Engineer: The target is a DUF5753 domain-containing protein from Streptomyces.

Target sequence: MRELAELEARAVELLHYRNHNIHGLLQTPEYAKALFETHQPALAPDVVDRETAARMSRKAVFDREPAPTLGFVQEQVTLERPIGGKMVLRRQLEHLLEVGQLRNVTLQVMPTDREDHAGMQGLVDVLKFADGTAIGRSDGAFNGRPVSSPRDLRILELRYGMIRAQALTPRESQAFIEHMLGRL

Starting minibinder sequence: MSKFEEYVKMLQEEMGFDADAAHELGLILLGILSSGNPEELLEKFRDSFLDVMSEEQFEKVSKKVLEDFR

A model of the two together, with the target as the first chain:
């Protein structure tokens, strides 16, 4: 969405949890294209190409000065589904390892052995801005609508913090992804 | 009734949280319960909890979670 891209471009801290697919900012072009090709009803090829290009343009946040803080927690199953096939998934996982090495990026994996955890309902987003304001979003609660009230934002940040606490550490997550690559 | 539903009900009926806030907090409490070390997580996030609830409310949710863990 164009509004999402504008918010991302302005944010100084971007925190994300995803349980369905790999987050758009983390996607390779091949993974993103393959994902758009799964859309129902089917998208025309030129729409797929435009949407893929638009998604890739959001990655400009990684080149910003000053660098924003970027946090990602990915559910393990999002790293296992071979969207676009095993070779596309391999390149996607290699990209995650590269992004995870950036000083301004924290990348964590939520393993499948967490029977219940604070992220079970779906995505969580928190974007924070230089002027001290923030906007949040979560699936289920708040019905996916933007959240900006101070109390609700603090609750959503607490939930994100709990998701992080239940996930593998960044170092464990790197090792986990390296292991997954070795098995492909 | 699931533990999640018990937490949401307690948060709404005994503590006055609206449905959305209770739902979010319920997910957090369920995650703590399922963590294998709820006492440690409750202590680690105490200050964050106190940003969104009273000390009395926090003591009540903590007691409930620890009882359920047992």
């Amino acid at each position: 969405m164009r509004e999402l891209a504008e918010l991302e471009a302005r944010a100084v801290e971007l925190l994300h949890y995803r349980n369905h697919n790999i987050h758009g900012l983390l996607q390779t072009p091949e993974y993103a294209k393959a994902l758009f090709e799964t859309h129902q009803p089917a998208l025309a090829p030129d729409v797929v190409d435009r949407e893929t290009a638009a998604r890739m343009s959001r990655k400009a946040v990684f080149d910003r000065e000053p660098a924003p803080t970027l946090g990602f927690v990915q559910e393990q199953v999002t790293l296992e589904r071979p969207i676009g096939g095993k070779m596309v998934l391999r390149r996607q996982l290699e990209h995650l390892l590269e992004v995870g090495q950036l000083r301004n990026v924290t990348l964590q994996v939520m393993p499948t052995d967490r029977e219940d955890h604070a992220g079970m309902q779906g995505l969580v987003d928190v974007l924070k801005f230089a002027d001290g304001t923030a906007i949040g979003r979560s699936d289920g609660a708040f019905n996916g609508r933007p959240v900006s009230s101070p109390r609700d934002l603090r609750i959503l940040e607490l939930r994100y913090g709990m998701i992080r606490a239940q996930a593998l550490t960044p170092r464990e997550s790197q090792a986990f992804i390296e292991h997954m690559l070795g098995r492909l | 009734m699931s533990k999640f539903e018990e937490y949401v009900k307690m948060l709404q009926e005994e503590m006055g949280f609206d449905a959305d806030a209770a739902h979010e907090l319920g997910l957090i409490l369920l995650g703590i319960l399922s963590s294998g070390n709820p006492e440690e997580l409750l202590e680690k996030f105490r200050d964050s909890f106190l940003d969104v609830m009273s000390e009395e409310q926090f003591e009540k949710v903590s007691k409930k979670v620890l009882e359920d863990f047992r």

Analyst: All structures and binding outcomes here are computed predictions, not measurements.

Engineer: The first step is E24→Q, in the binder's second helix. What does it do?

Analyst: E24 forms a salt bridge with target R159, hydrogen-bonds to S138, and lies against A141, F142 and I155. The mutation is predicted to improve binding, so this design becomes the parent, the best so far and the base for further mutations. Glutamine keeps the packing, loses the S138 bond and trades the salt bridge for a hydrogen bond to R159. A neutral amide may suit these partly nonpolar surroundings better than a charge.

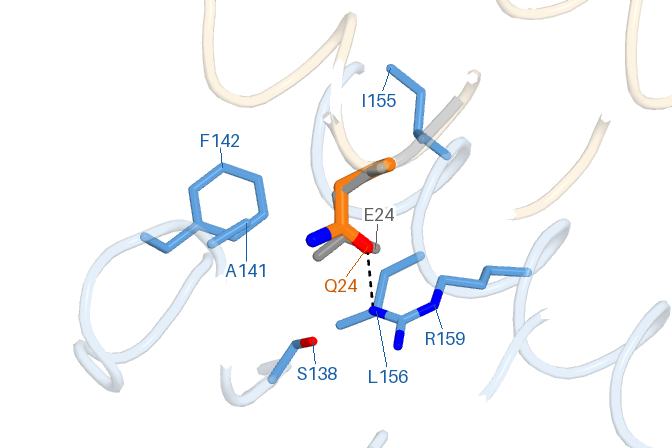
E24→Q with the old side chain in gray, the new one in orange, and target residues including S138, F142, I155 and R159 in blue. These views use one predicted model apiece and draw its polar contacts as dashes; the description keeps to bonds found in a majority of the models.

Engineer: What about L30→F, farther along that helix?

Analyst: L30 rests against target D116. The variant comes out far behind the parent in the prediction. Phenylalanine finds no lasting contact, and binder L27 loses target R159, although binder L41 gains target M162. The ring may fit poorly and shift the helix.

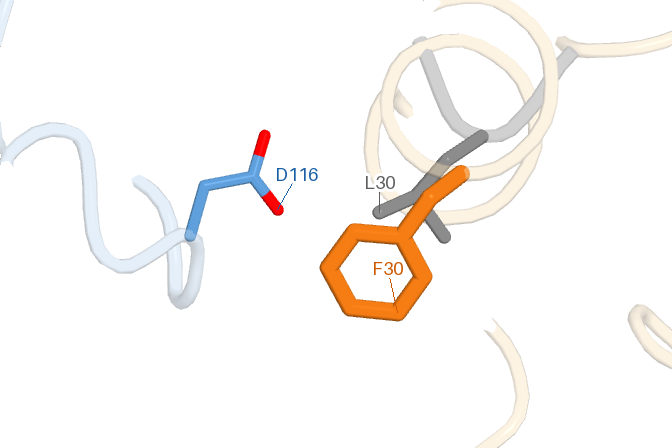
L30→F beside target D116.

Engineer: How do H23→E and G31→S fare together, both in helix 2?

Analyst: In the parent, H23 touches target Q121, and G31 makes a backbone hydrogen bond to target Q166. The pair is predicted to be harmful and is dropped. E23 hydrogen-bonds to Q121, while S31 keeps the Q166 bond and reaches target H117 and A118. Binder Q24 and S34 also gain hydrogen bonds, to target Q121 and D116 respectively. The added bonds may not repay the cost of stripping water from polar groups.

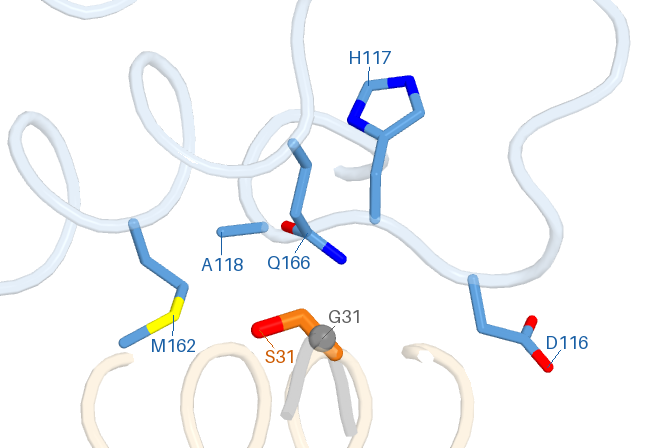
G31→S with target H117, A118 and Q166.

Engineer: Next is A21→F in helix 2 with S48→W in helix 3.

Analyst: A21 only grazes target R151, D152 and I155, and S48 just reaches target L158. This step is predicted to impair binding severely, so the parent stays. No reliable bound arrangement emerges. One or both rings may be too large for the space available.

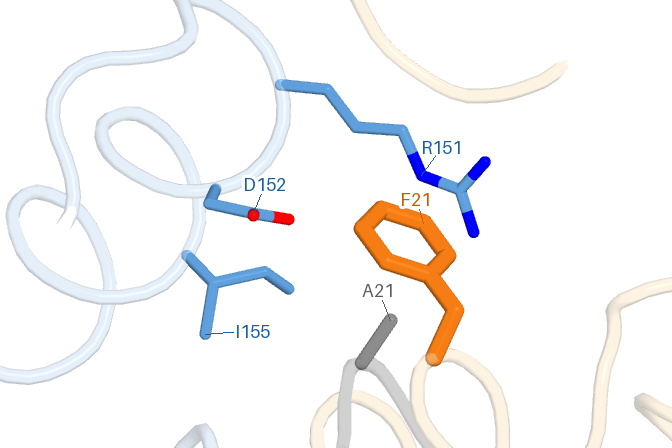
A21→F with target R151, D152 and I155.

Engineer: What happens with F49→L alone, in helix 3?

Analyst: F49 sits against target L158. In the prediction, leucine comes out far behind and is discarded. It still touches L158, and binder S34 gains a hydrogen bond to the backbone of target D116, so the contacts don't explain the loss. Perhaps the ring fills space or supports the binder's fold in a way leucine cannot.

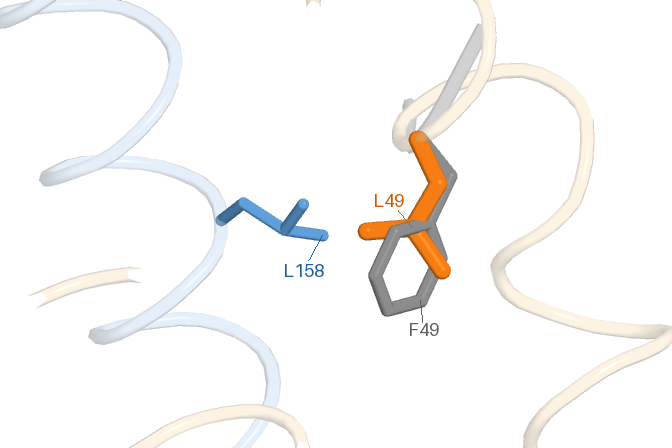
F49→L beside target L158.

Engineer: And K44→R with D51→E, in the same helix?

Analyst: K44 has no stable target contact, while D51 leans on target R154 and makes a backbone hydrogen bond to it. The pair is predicted to be helpful, and both mutations enter the parent. R44 brushes target A165, and E51 keeps both interactions with R154. With charges preserved and contacts so similar, neither the cause nor the responsible mutation is clear.

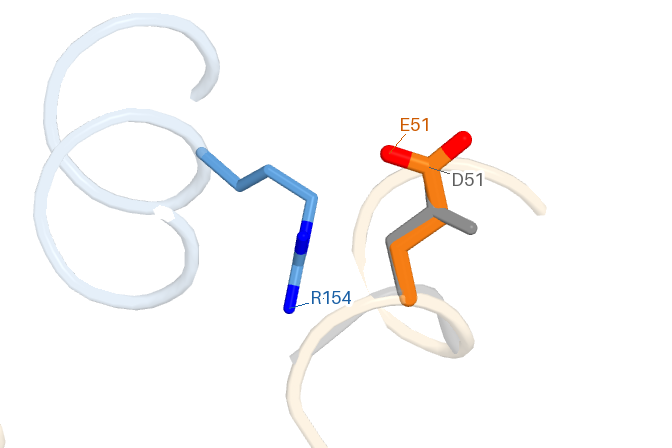
D51→E beside target R154.

Engineer: This step combines L25→M in helix 2 with R44→Y in helix 3. What follows?

Analyst: L25 contacts target I155, and R44 has that faint touch on target A165. The combination comes out behind in the prediction and is not kept. M25 reaches target L158 as well as I155, but Y44 has no steady partner, and binder E51 loses its backbone bond to target R154. Those losses may outweigh the added packing.

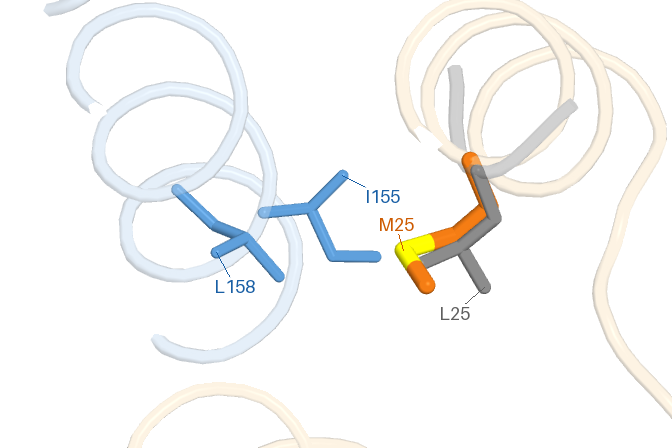
L25→M with target I155 and L158.

Engineer: What about D20→Y and L30→V, in helix 2?

Analyst: D20 lies against target F142, and L30 against target D116. Together the mutations are predicted to impair binding, leaving the parent unchanged. Y20 spreads across target F142, V147 and D152, V30 retains D116, and binder H23 gains F142. Removing a negative charge near an arginine-rich surface could be costly, as could shortening residue 30, but this step cannot separate the two.

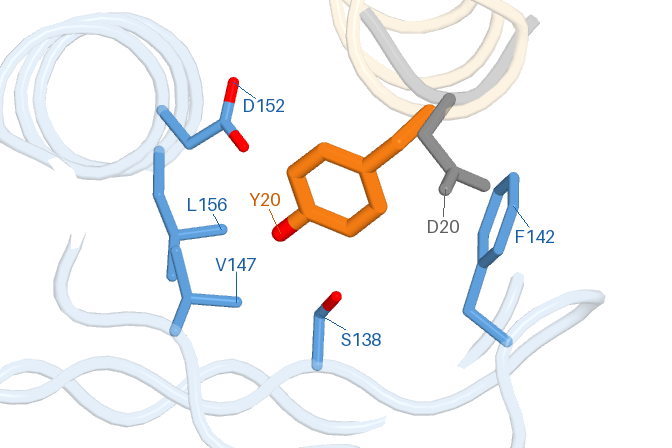
D20→Y with target F142, V147 and D152.

Engineer: How does M15→L in helix 1 do alongside L41→M in helix 3?

Analyst: M15 makes no regular contact with the target, and L41 touches target M162. This design comes out ahead in the prediction and becomes the parent. L15 stays off the interface, M41 still touches M162, and binder E51 loses its backbone bond to target R154. The contacts offer no clear explanation. Flexible methionine might fit M162 better, or L15 might settle the binder's own packing.

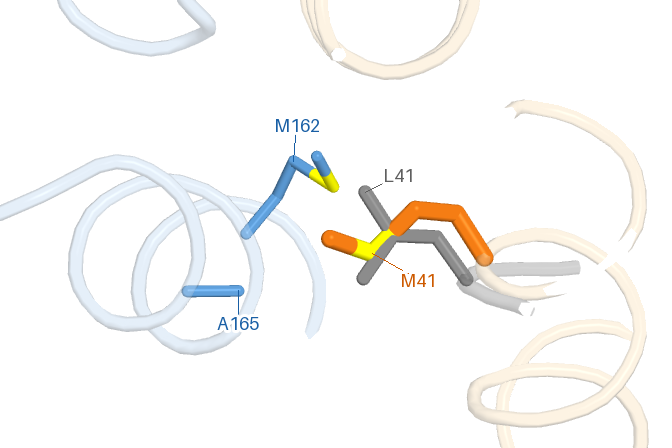
L41→M with target M162 and A165.

Engineer: Now take S48→D in helix 3 and F69→R in helix 4.

Analyst: S48 lightly touches target L158, and F69 has no consistent target partner. The pair is predicted to be harmless, about level with the parent, which is retained. D48 rests against L158, and R69 remains out of steady contact. Both charges can probably stay exposed to water.

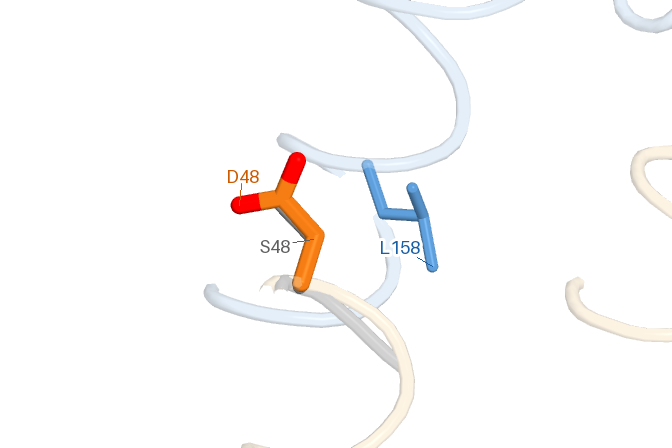
S48→D beside target L158.

Engineer: What do H23→L and S34→R do in helix 2?

Analyst: H23 now contacts target Q121 and A141, and S34 contacts target D116. The step is predicted to be harmful and is set aside. R34 adds a salt bridge to D116, and binder Q24 picks up A141, but L23 keeps only A141. An exposed salt bridge often contributes little, and may not make up for losing the Q121 contact.

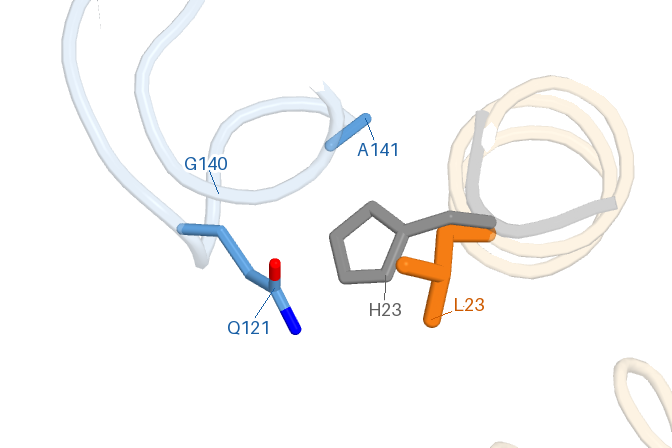
H23→L with target Q121, G140 and A141.

Engineer: And Q24→D in helix 2, with M41→L in helix 3?

Analyst: In this parent, Q24 nestles against target F142, I155 and L156, and M41 against target M162. The variant comes out behind in the prediction, so Q24 and M41 stay. D24 forms a salt bridge with target R159 but leaves those nonpolar neighbours, and L41 only skims target M162 and A165. Poorer packing at either site is a plausible cause.

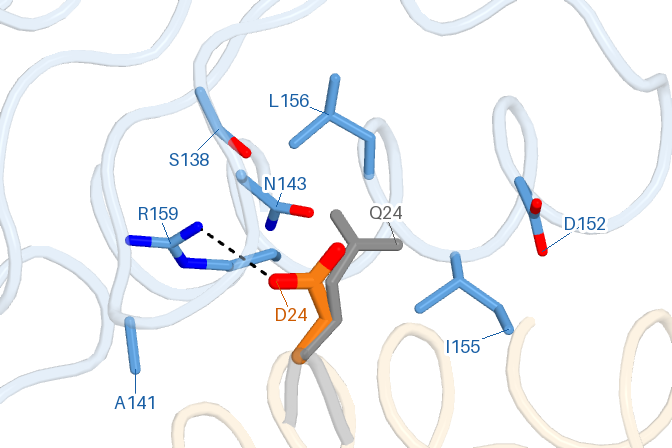
Q24→D with target I155, L156 and R159.

Engineer: Next come H23→A and S34→E, both in helix 2.

Analyst: H23 meets target Q121 and A141, and S34 meets target D116. These mutations are predicted to impair binding greatly, and neither is kept. A23 loses its hold on the target, while E34 still touches D116 and brings a negative charge close to it and to target E115. Repulsion and lost packing probably both matter, even though binder E51 regains contact with target R154.

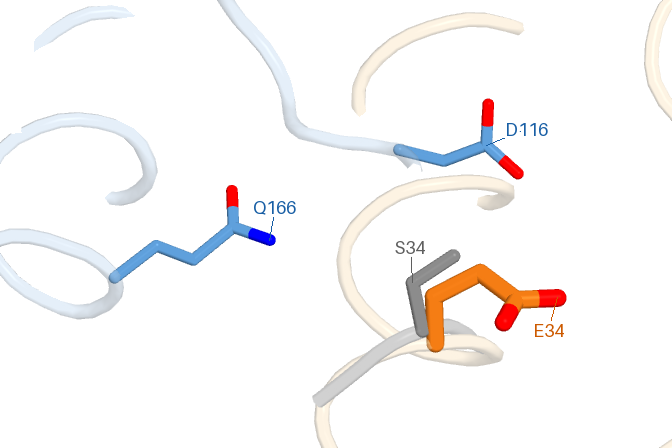
S34→E with target D116 and Q166.

Engineer: What about two tyrosines in helix 2, L25→Y and S34→Y?

Analyst: L25 sits on target I155, and S34 on target D116. The design comes out far behind in the prediction and is dropped. Its placement on the target is too uncertain to assign contacts. Crowding by either ring is a possible reason.

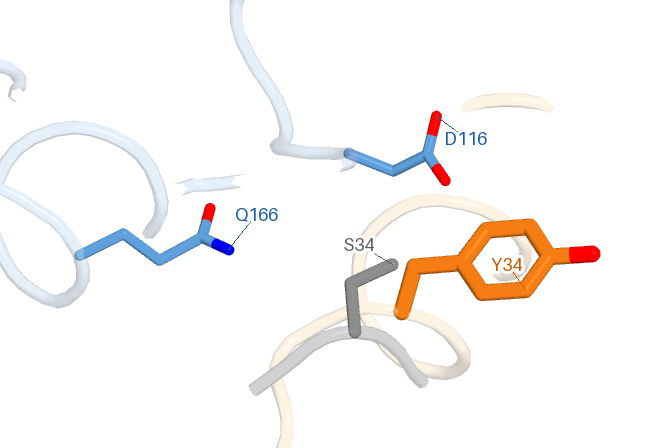
S34→Y with target D116 and Q166.

Engineer: And L25→Y paired with V52→F, in helix 3?

Analyst: L25 and V52 share target I155, and V52 also touches target R151 and R154. This pair is predicted to be very harmful, and the parent stands. Again there is no dependable bound structure. Tyrosine at 25 is common to both steps, which makes it a suspect, but it never appears alone, and F52 could also crowd I155.

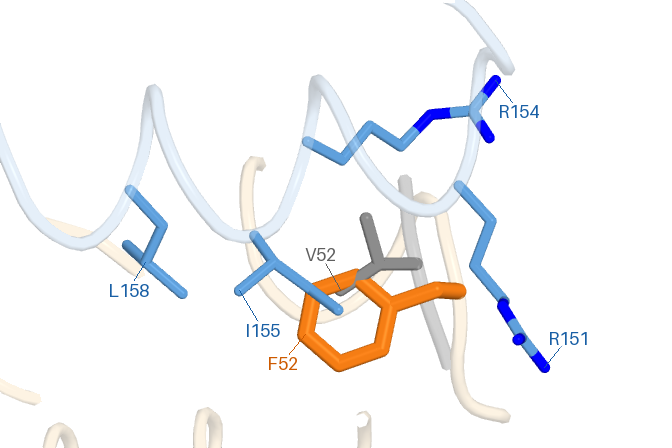
V52→F with target R151, R154, I155 and L158.

Engineer: How do A21→W and Q24→E fare, in helix 2?

Analyst: A21 makes glancing contact with target R151, D152 and I155, and Q24 lies against target F142, I155 and L156. The prediction puts this variant far behind the parent. W21 presses against F142, R151 and I155 and hydrogen-bonds to D152. E24 recovers its bond to target S138 and salt bridge to target R159, and binder D18 is no longer near the like charge of D152. These apparent gains don't explain the result. Glutamate already trails glutamine in the first step, and bulk at 21 may add strain.

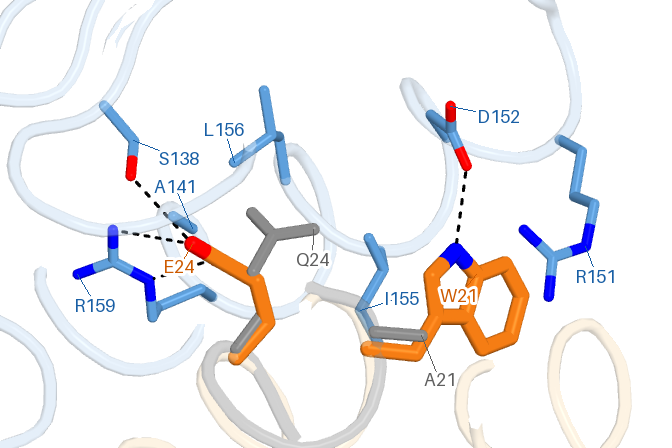
Q24→E and A21→W with target S138, R151, D152, I155 and R159.

Engineer: Which design is best overall?

Analyst: The one carrying M15→L, E24→Q, L41→M, K44→R and D51→E. It comes out far ahead of the start in the prediction, with a confidently modelled interface.

Final sequence: MSKFEEYVKMLQEELGFDADAAHQLGLILLGILSSGNPEEMLERFRDSFLEVMSEEQFEKVSKKVLEDFR

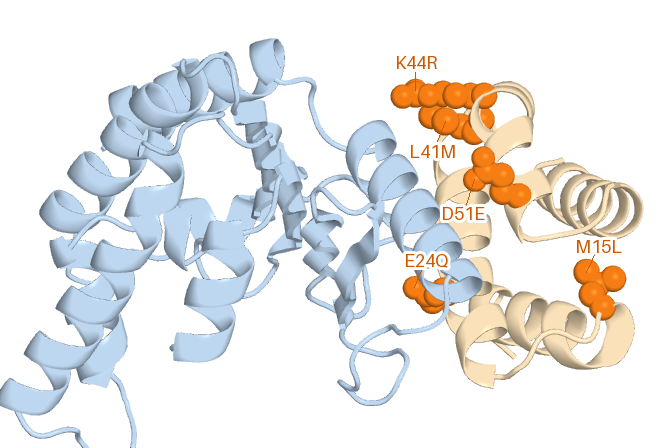
The whole final complex, with the target in pale blue, the binder in pale orange and side chains that differ from the start as orange spheres.

Engineer: So what does this target want from a binder?

Analyst: The predictions favor nonpolar side chains on binder helices 2 and 3 against the target's helical face around I155, L158 and M162. Binder L25, I28, I32, M41, F45, F49 and V52 supply that surface. Single mutations support phenylalanine over leucine at 49, leucine over phenylalanine at 30, and neutral glutamine over glutamate at 24, beside target F142 and I155.

Around that core, the favored design pairs binder D18 and D20 with target R151 and R145. It also keeps binder H23 and L27 against target Q121, G31 bonded through the backbone to target Q166, and small, neutral S34 beside target D116.

The predictions disfavor large rings at binder positions 21, 25, 34 and 52, replacement of H23, and a negative charge near target E115 and D116, though these lessons all come from paired mutations. Overall, they favor a close fit of size and polarity over simply adding hydrogen bonds or salt bridges.